Nanobody variants against a Gimesia Nif11 domain-containing protein

The target is a Nif11 domain-containing protein from Gimesia.

Target sequence: MNAPDTVRVLALLLHNQSLRDQLRTNPAAFIAAQELSDEAAQVIASLDCDQLDRQAEALLSKRRFQVAQIIPQTWHSLGPAASQQFQNYVEQTTWPESHQKHERDALRFCDYLQRQHIPGYRKSEHNWLKFRLRKCWFRIHWVTDLVIDQRRFCGIQVFGRNPSGAPVKRAFCLRRAPETE

Starting nanobody: EVQLVESGGGLVQPGGSLTLSCAASGFTLSGKIVAWYRQAPGKKRELVAGIDTSDGTDYMDSVKGRFTISRDNAKNSVYLQMNSLRAEDTAVYYCATKIWIYTGGGSYDDYTDLWGQGTLVTVSS

Predicted starting complex, target first:
């Protein structure tokens, strides 16, 4: 059995519903396209597609909820579209690294939203993720999307690190933000 | 002052049911992420169930189909319905959410986790 090929194709299937649909409707064509050894092809051909769908949804649900906890204002701003946008992002990304994987997942999702010009992503949450995950000593950002107790403010984010290197932040709300977007 | 208060814990036989509630005071839970965690003796606190800002839900594998998280905005509360309880479900259950806090001096700090005090659930034959 060629475990690296099997693992690679299984990872693709777990992250991409379109590929699972292809395996379900025409398994021979899907398997031929994957350039698998005979042993790996046999393993993929034997998969229970209903069980695979259930496993994929369970993994996506956990990943989605972890990201929502890290960027709750972005998630709220996306509203009902949040899950679909996250699914679209997942289908375009490689497997996340293990260290701080949920924070990196959230950062990459924010990068995706920014790159695609999706309205609703919160710059204030994106700025904080970049600071936490990158080696920066100090940053100041002007933002118009500080949300405190469901009210939006314009203000300043100030990021720094304490002597242990742990990141710290403060936000100074200077005036109410216009209700737009 | 802001707080979360859990209630509904107790002693129950295997196969029984309990409903935990998490009530917020000093702020609204509507549109907030709320999660239930549990901590059994000698174990780390683990995520049991969560409800996101659009009422999407997530559950740990061992409780799927047995537990249901729900939100009642009129009562400013979140509930965890626990059915088919097992001995392994014995733990202190906590609800948690994220809020901005005021740190004094005219500034606001990070989102912080706001936790309740916990409610004990014991499943014992």
């Amino acid at each position: 059995m060629n475990a690296p090929d099997t693992v690679r194709v299984l990872a693709l299937l777990l992250h991409n519903q379109s590929l699972r649909d292809q395996l379900r409707t025409n398994p021979a064509a899907f398997i031929a396209a994957q350039e698998l050894s005979d042993e790996a092809a046999q393993v993929i051909a034997s998969l229970d597609c209903d069980q695979l769908d259930r496993q994929a949804e369970a993994l996506l649900s956990k990943r989605r909820f972890q990201v929502a906890q890290i960027i709750p204002q972005t998630w709220h701003s996306l509203g009902p579209a949040a899950s679909q946008q996250f699914q679209n992002y997942v289908e375009q990304t490689t497997w996340p690294e293990s260290h701080q994987k949920h924070e990196r997942d959230a950062l990459r999702f924010c990068d995706y939203l920014q790159r695609q010009h999706i309205p609703g992503y919160r710059k204030s949450e994106h700025n904080w993720l970049k600071f936490r995950l990158r080696k920066c000593w100090f940053r100041i950002h002007w933002v118009t999307d500080l949300v405190i107790d469901q009210r939006r403010f314009c203000g300043i984010q100030v990021f720094g690190r304490n002597p242990s290197g742990a990141p710290v932040k403060r936000a100074f709300c200077l005036r109410r933000a216009p209700e737009t977007e | 002052e802001v707080q979360l208060v859990e209630s509904g814990g107790g002693l129950v036989q295997p196969g029984g049911s309990l409903t935990l509630s998490c009530a917020a005071s000093g702020f609204t839970l509507s549109g907030k992420i709320v999660a239930w965690y549990r901590q059994a003796p000698g174990k780390k606190r683990e995520l049991v169930a969560g409800i996101d800002t659009s009422d999407g839900t997530d559950y740990m594998d061992s409780v799927k189909g047995r537990f249901t998280i729900s939100r009642d905005n009129a009562k400013n509360s979140v509930y965890l319905q626990m059915n088919s309880l097992r001995a392994e479900d014995t733990a202190v259950y906590y609800c948690a959410t994220k809020i901005w806090i005021y740190t004094g001096g005219g500034s606001y700090d990070d989102y912080t986790d706001l936790w309740g005090q916990g409610t004990l659930v014991t499943v014992s034959s």

All structures and outcomes here are computed predictions, unverified by experiment.

(1) The first mutant carries D58E, in the binder's CDR2 loop, where D58 hydrogen-bonds to target S61 and rests against K62 and F65. Basically, D58E pushes predicted binding upward. E58 keeps those contacts and also packs against S61, perhaps because the longer side chain reaches this helix more easily. Elsewhere, binder D109 gains a salt bridge to target R170. This mutant becomes the incumbent, the best design so far and the base for further edits.

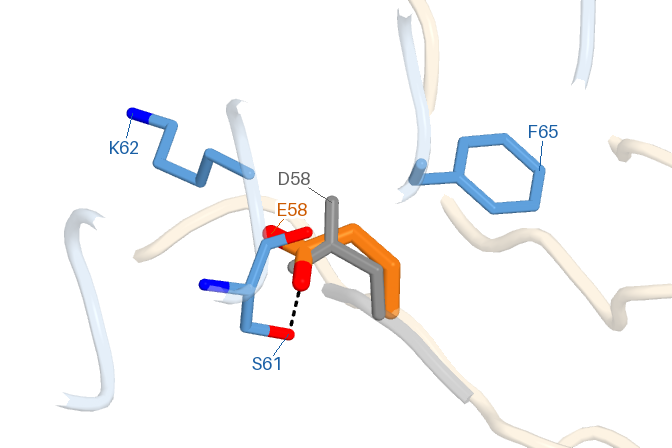
D58E beside target S61, K62 and F65, with the old side chain gray, the new one orange and target residues blue. In every panel, a dashed line is a polar contact in that particular model; some don't hold up in repeat predictions, and the text doesn't count them.

(2) S107G removes a CDR3 side chain that lies against target R170 and F172. The predicted outcome is no real change in binding. G107 only grazes that strand, while binder T103 gains a hydrogen bond to target R170, which may compensate. The incumbent stays.

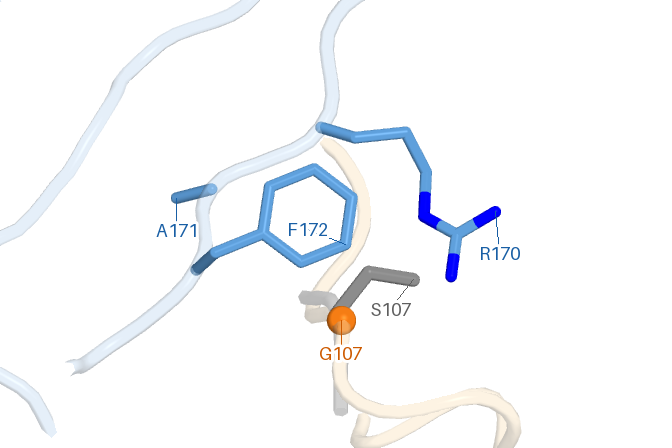
S107G beside target R170, A171 and F172.

(3) A35G+D52I+G105A edits all three binder loops. A35 and D52 touch target F65, D52 also hydrogen-bonds to target W75, and G105 brushes target F172. In silico, the trio should lower affinity. G35 nearly loses F65, I52 keeps its packing but cannot make the hydrogen bond, and A105 has no lasting contact. Thinner cover on F65 or the missing bond could be responsible, but the edits cannot be separated.

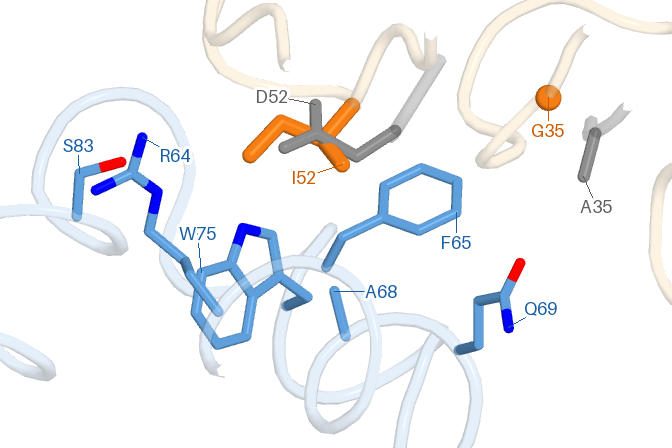
D52I and A35G among target R64, F65, A68, Q69, W75 and S83.

(4) S107R puts a long, positive side chain in place of the serine next to target R170 and F172. The binder bearing S107R is expected to engage the target about as tightly as the incumbent does. R107 touches both residues, and any benefit from its size may be offset by repulsion from R170. Serine stays.

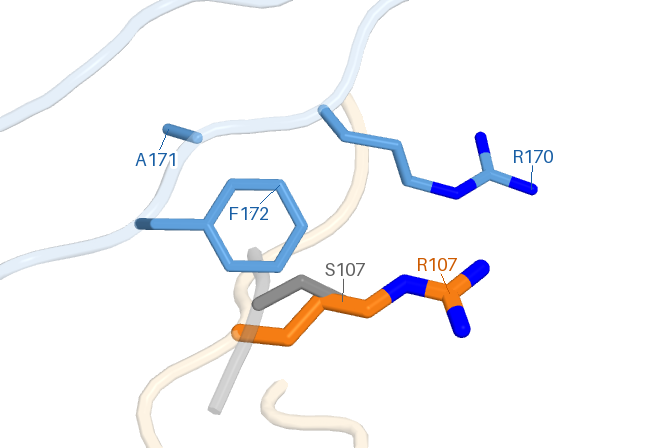
S107R beside target R170, A171 and F172.

(5) S30N changes a CDR1 residue whose backbone hydrogen-bonds to target Q150. Against the incumbent, S30N is predicted to leave binding essentially unchanged. N30 only skims Q150, which suggests that the bond contributes little. The edit is not kept.

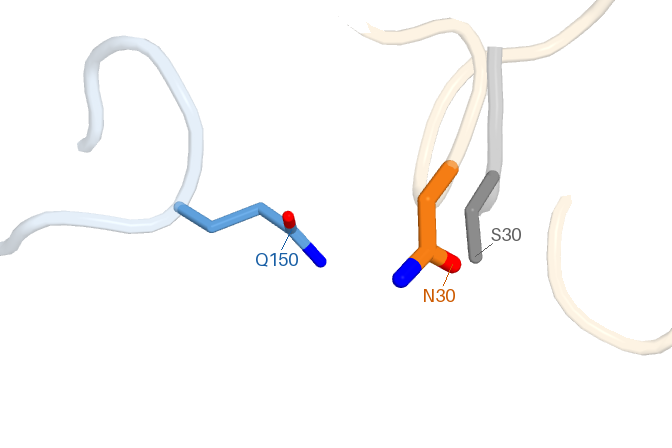
S30N beside target Q150.

(6) Next is D52E+T53S+T103S. Binder D52 touches target F65 and hydrogen-bonds to W75, binder T53 bonds to the backbone of target H76, and binder T103 grazes target R170. Bottom line on this trio: improved predicted binding. E52 retains F65, S53 leans on H76, and S103 remains peripheral. Both hydrogen bonds disappear, so the contacts do not explain the gain. All three edits enter the incumbent.

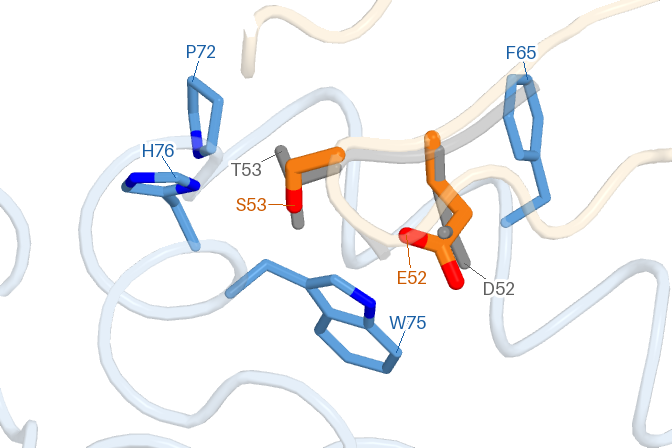
D52E and T53S among target F65, P72, W75 and H76.

(7) S53Y+S107T+Y111F alters the serines touching target H76 and F172, plus a CDR3 tyrosine. That tyrosine lies against target P72, Q73 and E125, hydrogen-bonding to Q73 and, through its backbone, to K169. Basically, the combination pushes predicted binding sharply downward. The binder cannot be placed reliably, so there are no new contacts to read. Crowding by the ring at 53 is one possibility, though no edit is isolated.

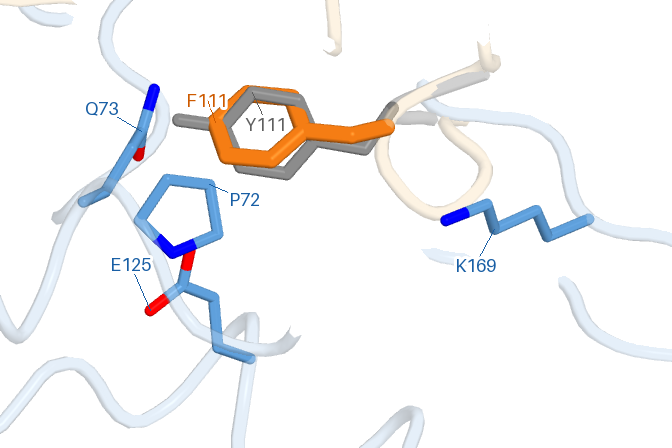
Y111F, overlaid on the incumbent's pose, with target P72, Q73, E125 and K169.

(8) T28S+Y111K changes a CDR1 threonine that brushes target Q150 and the tyrosine beside target P72, Q73 and E125. The computed outcome is a loss of binding. S28 stays marginal and K111 finds no stable partner, even with acidic E125 nearby. The lost contacts at 111 seem the likelier cause, although the edits come together.

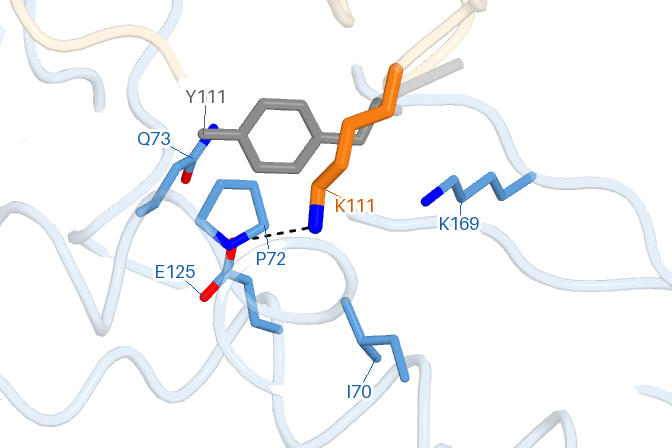
Y111K among target I70, P72, Q73, E125 and K169.

(9) G50D adds an acidic side chain where a CDR2 glycine just reaches target F65. In silico, G50D should lower affinity greatly. No dependable bound arrangement emerges. There is probably little room beside F65, and burying a charge against its ring would add to the cost.

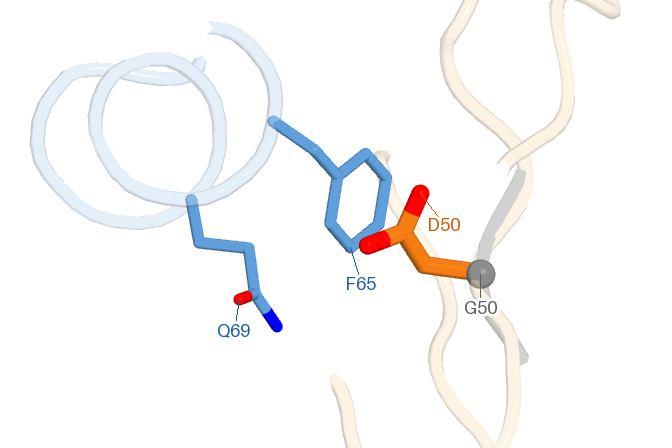
G50D, overlaid on the incumbent's pose, with target F65 and Q69.

(10) Y111Q replaces the ring that touches target P72, Q73 and E125 with a flexible, neutral amide. The binder bearing Y111Q is predicted to engage the target more tightly than the incumbent does. Q111 keeps only the E125 contact, while binder S103 and S107 settle against target R170. A better-seated CDR3 might explain the gain, which the local contacts do not. Y111Q is carried forward.

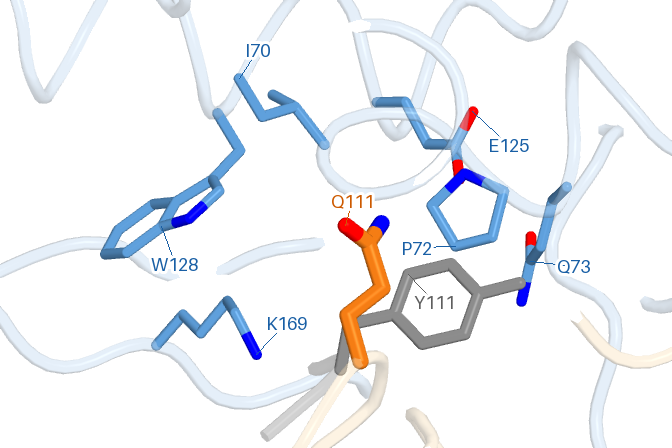
Y111Q among target I70, P72, Q73, E125, W128 and K169.

(11) W100L shrinks a CDR3 tryptophan resting on target I148 and D149. Against the incumbent, W100L is predicted to make a poorer binder. L100 reaches only I148. It may give up the D149 contact without offering any interaction in exchange.

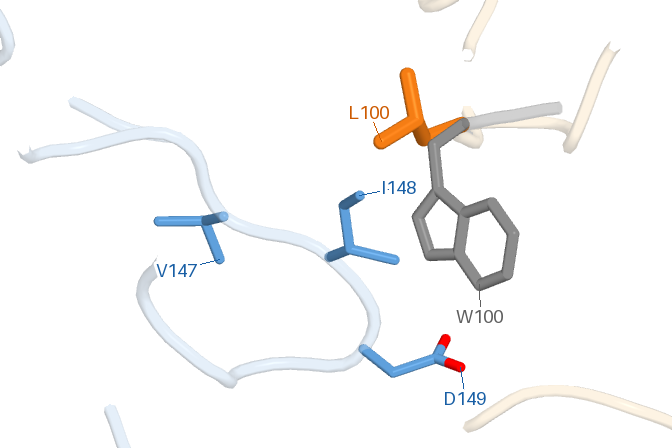
W100L beside target V147, I148 and D149.

(12) S53M+E58T+D110G spans three patches. Binder S53 touches target H76, E58 lies along target S61, K62 and F65, and D110 forms a salt bridge and a backbone hydrogen bond with target K169. Bottom line on these edits: much poorer predicted binding. M53 still meets H76, but T58 loses K62 and G110 all but releases K169. Removing acids that face target lysines is a plausible cause, though no single edit can be blamed.

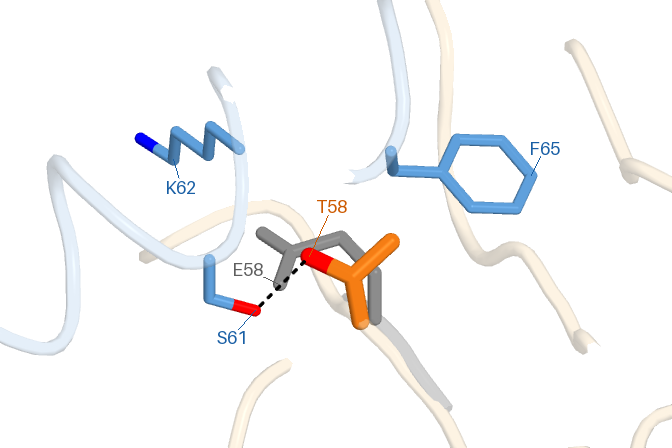
E58T beside target S61, K62 and F65.

(13) G50M gives the glycine at the edge of target F65 a hydrophobic side chain. Basically, G50M pushes modelled binding steeply downward. No trustworthy complex results. Since acidic and greasy replacements both fare badly, lack of space is the simplest inference.

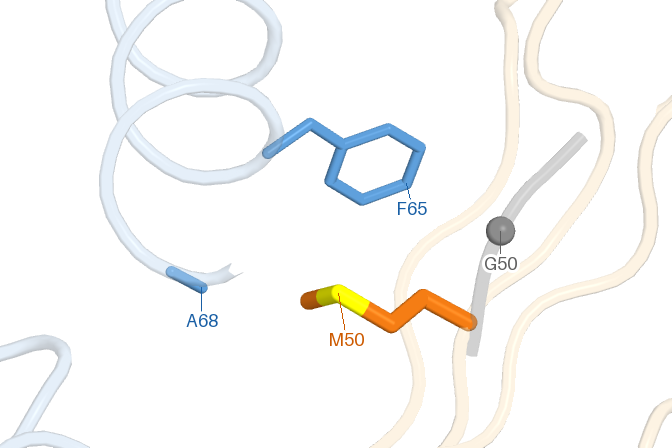
G50M, overlaid on the incumbent's pose, with target F65 and A68.

(14) S107M lengthens the residue lying against target R170 and F172. The expected outcome is a loss of binding. M107 keeps both contacts and binder G106 gains a backbone hydrogen bond with target C173, but binder S103 leaves R170. Size alone is an unlikely cause, because arginine is tolerated here in an earlier background, and the contacts give no clear answer.

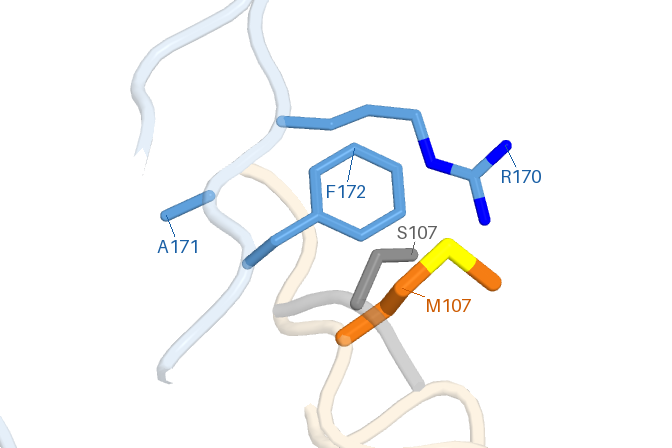
S107M beside target R170, A171 and F172.

(15) I33V+E58Y edits two neighbors of target F65. Binder I33 also touches target A68, Q69, P72 and W75, while binder E58 hydrogen-bonds to target S61 and touches K62. In silico, the pair should raise affinity. V33 gives up only W75, and Y58 covers S61, K62 and F65 without the hydrogen bond. Binder D61 loses its salt bridge to K62. Aromatic packing may outweigh these polar losses, but neither edit is tested alone. Both join the incumbent.

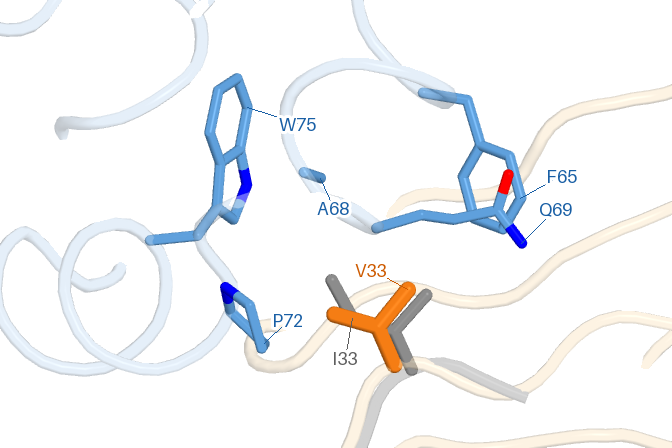
I33V among target F65, A68, Q69, P72 and W75.

(16) W100S swaps the large ring on target I148 and D149 for a small polar group. The binder bearing W100S is computed to engage the target about as tightly as the incumbent does. S100 touches I148 and hydrogen-bonds to the backbone of target V147. That bond, which a leucine side chain cannot make, may compensate for the lost ring, as may shifts elsewhere in CDR3. The incumbent keeps W100.

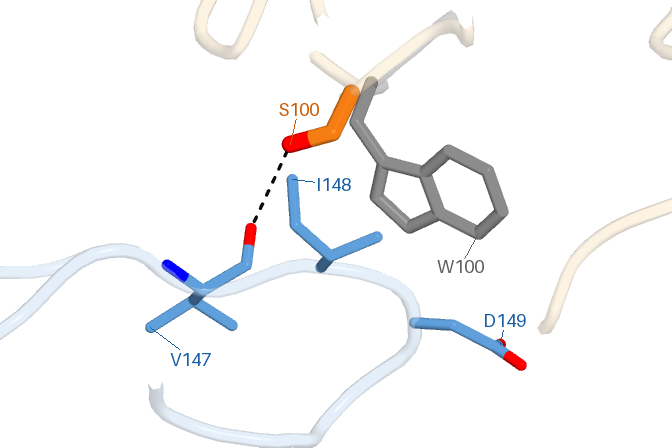
W100S beside target V147, I148 and D149.

(17) D110Y+Q111L replaces the aspartate paired with target K169 and the glutamine that now touches target P72 and hydrogen-bonds to E125. Against the incumbent, the pair is predicted to leave binding about the same. Y110 keeps the backbone bond to K169, hydrogen-bonds to target Q157 and spreads over R170 and A171. L111 still touches P72 and E125. Broader packing may balance the lost salt bridge and E125 bond. Neither edit is kept.

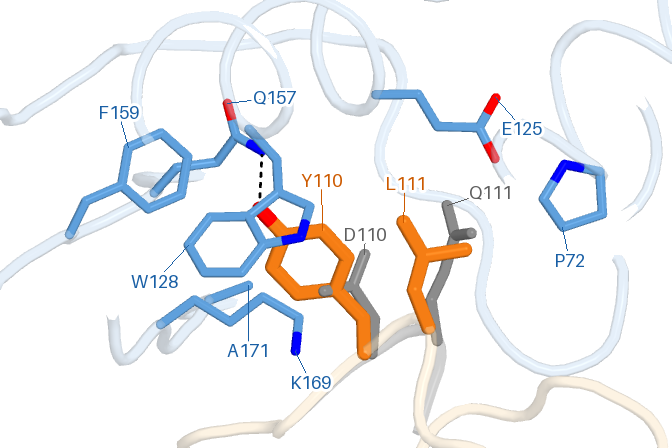
D110Y and Q111L among target P72, E125, W128, Q157, F159, K169 and A171.

The best design overall is mutant 15, which differs from the start by I33V+D52E+T53S+D58Y+T103S+Y111Q and is predicted to bind far better.

Its sequence: EVQLVESGGGLVQPGGSLTLSCAASGFTLSGKVVAWYRQAPGKKRELVAGIESSDGTYYMDSVKGRFTISRDNAKNSVYLQMNSLRAEDTAVYYCATKIWIYSGGGSYDDQTDLWGQGTLVTVSS

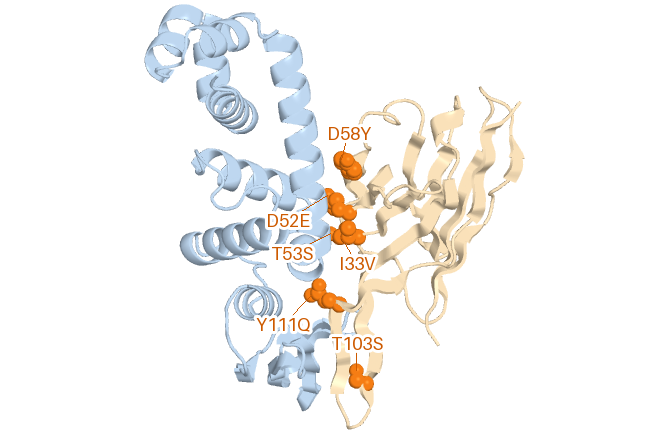
The final complex, with the target pale blue, the binder pale orange and side chains that differ from the start as orange spheres.

What does this target want? On its helices, the predictions favor surrounding F65 with binder V33, A35, L47, E52 and Y58. That means compact nonpolar side chains at 33 and 35, and something longer than aspartate at 58, either glutamate or tyrosine. Binder S53 and S54 hydrogen-bond to the target backbone at H76 and G79. The choices V33, E52, S53, Y58 and S103 are supported only in combinations.

On the target's strands, binder Y108 pairs its backbone with A171, and acidic binder D109 and D110 meet target K169 and R170, although tyrosine at 110 is tolerated alongside L111. The predictions favor tryptophan or serine over leucine at binder position 100, and neutral glutamine over tyrosine at 111, facing target P72 and E125.

They argue against methionine at 107 and, less certainly, lysine at 111 or trading the acids at 58 and 110 for small residues. Most clearly, they favor leaving binder position 50 as glycine.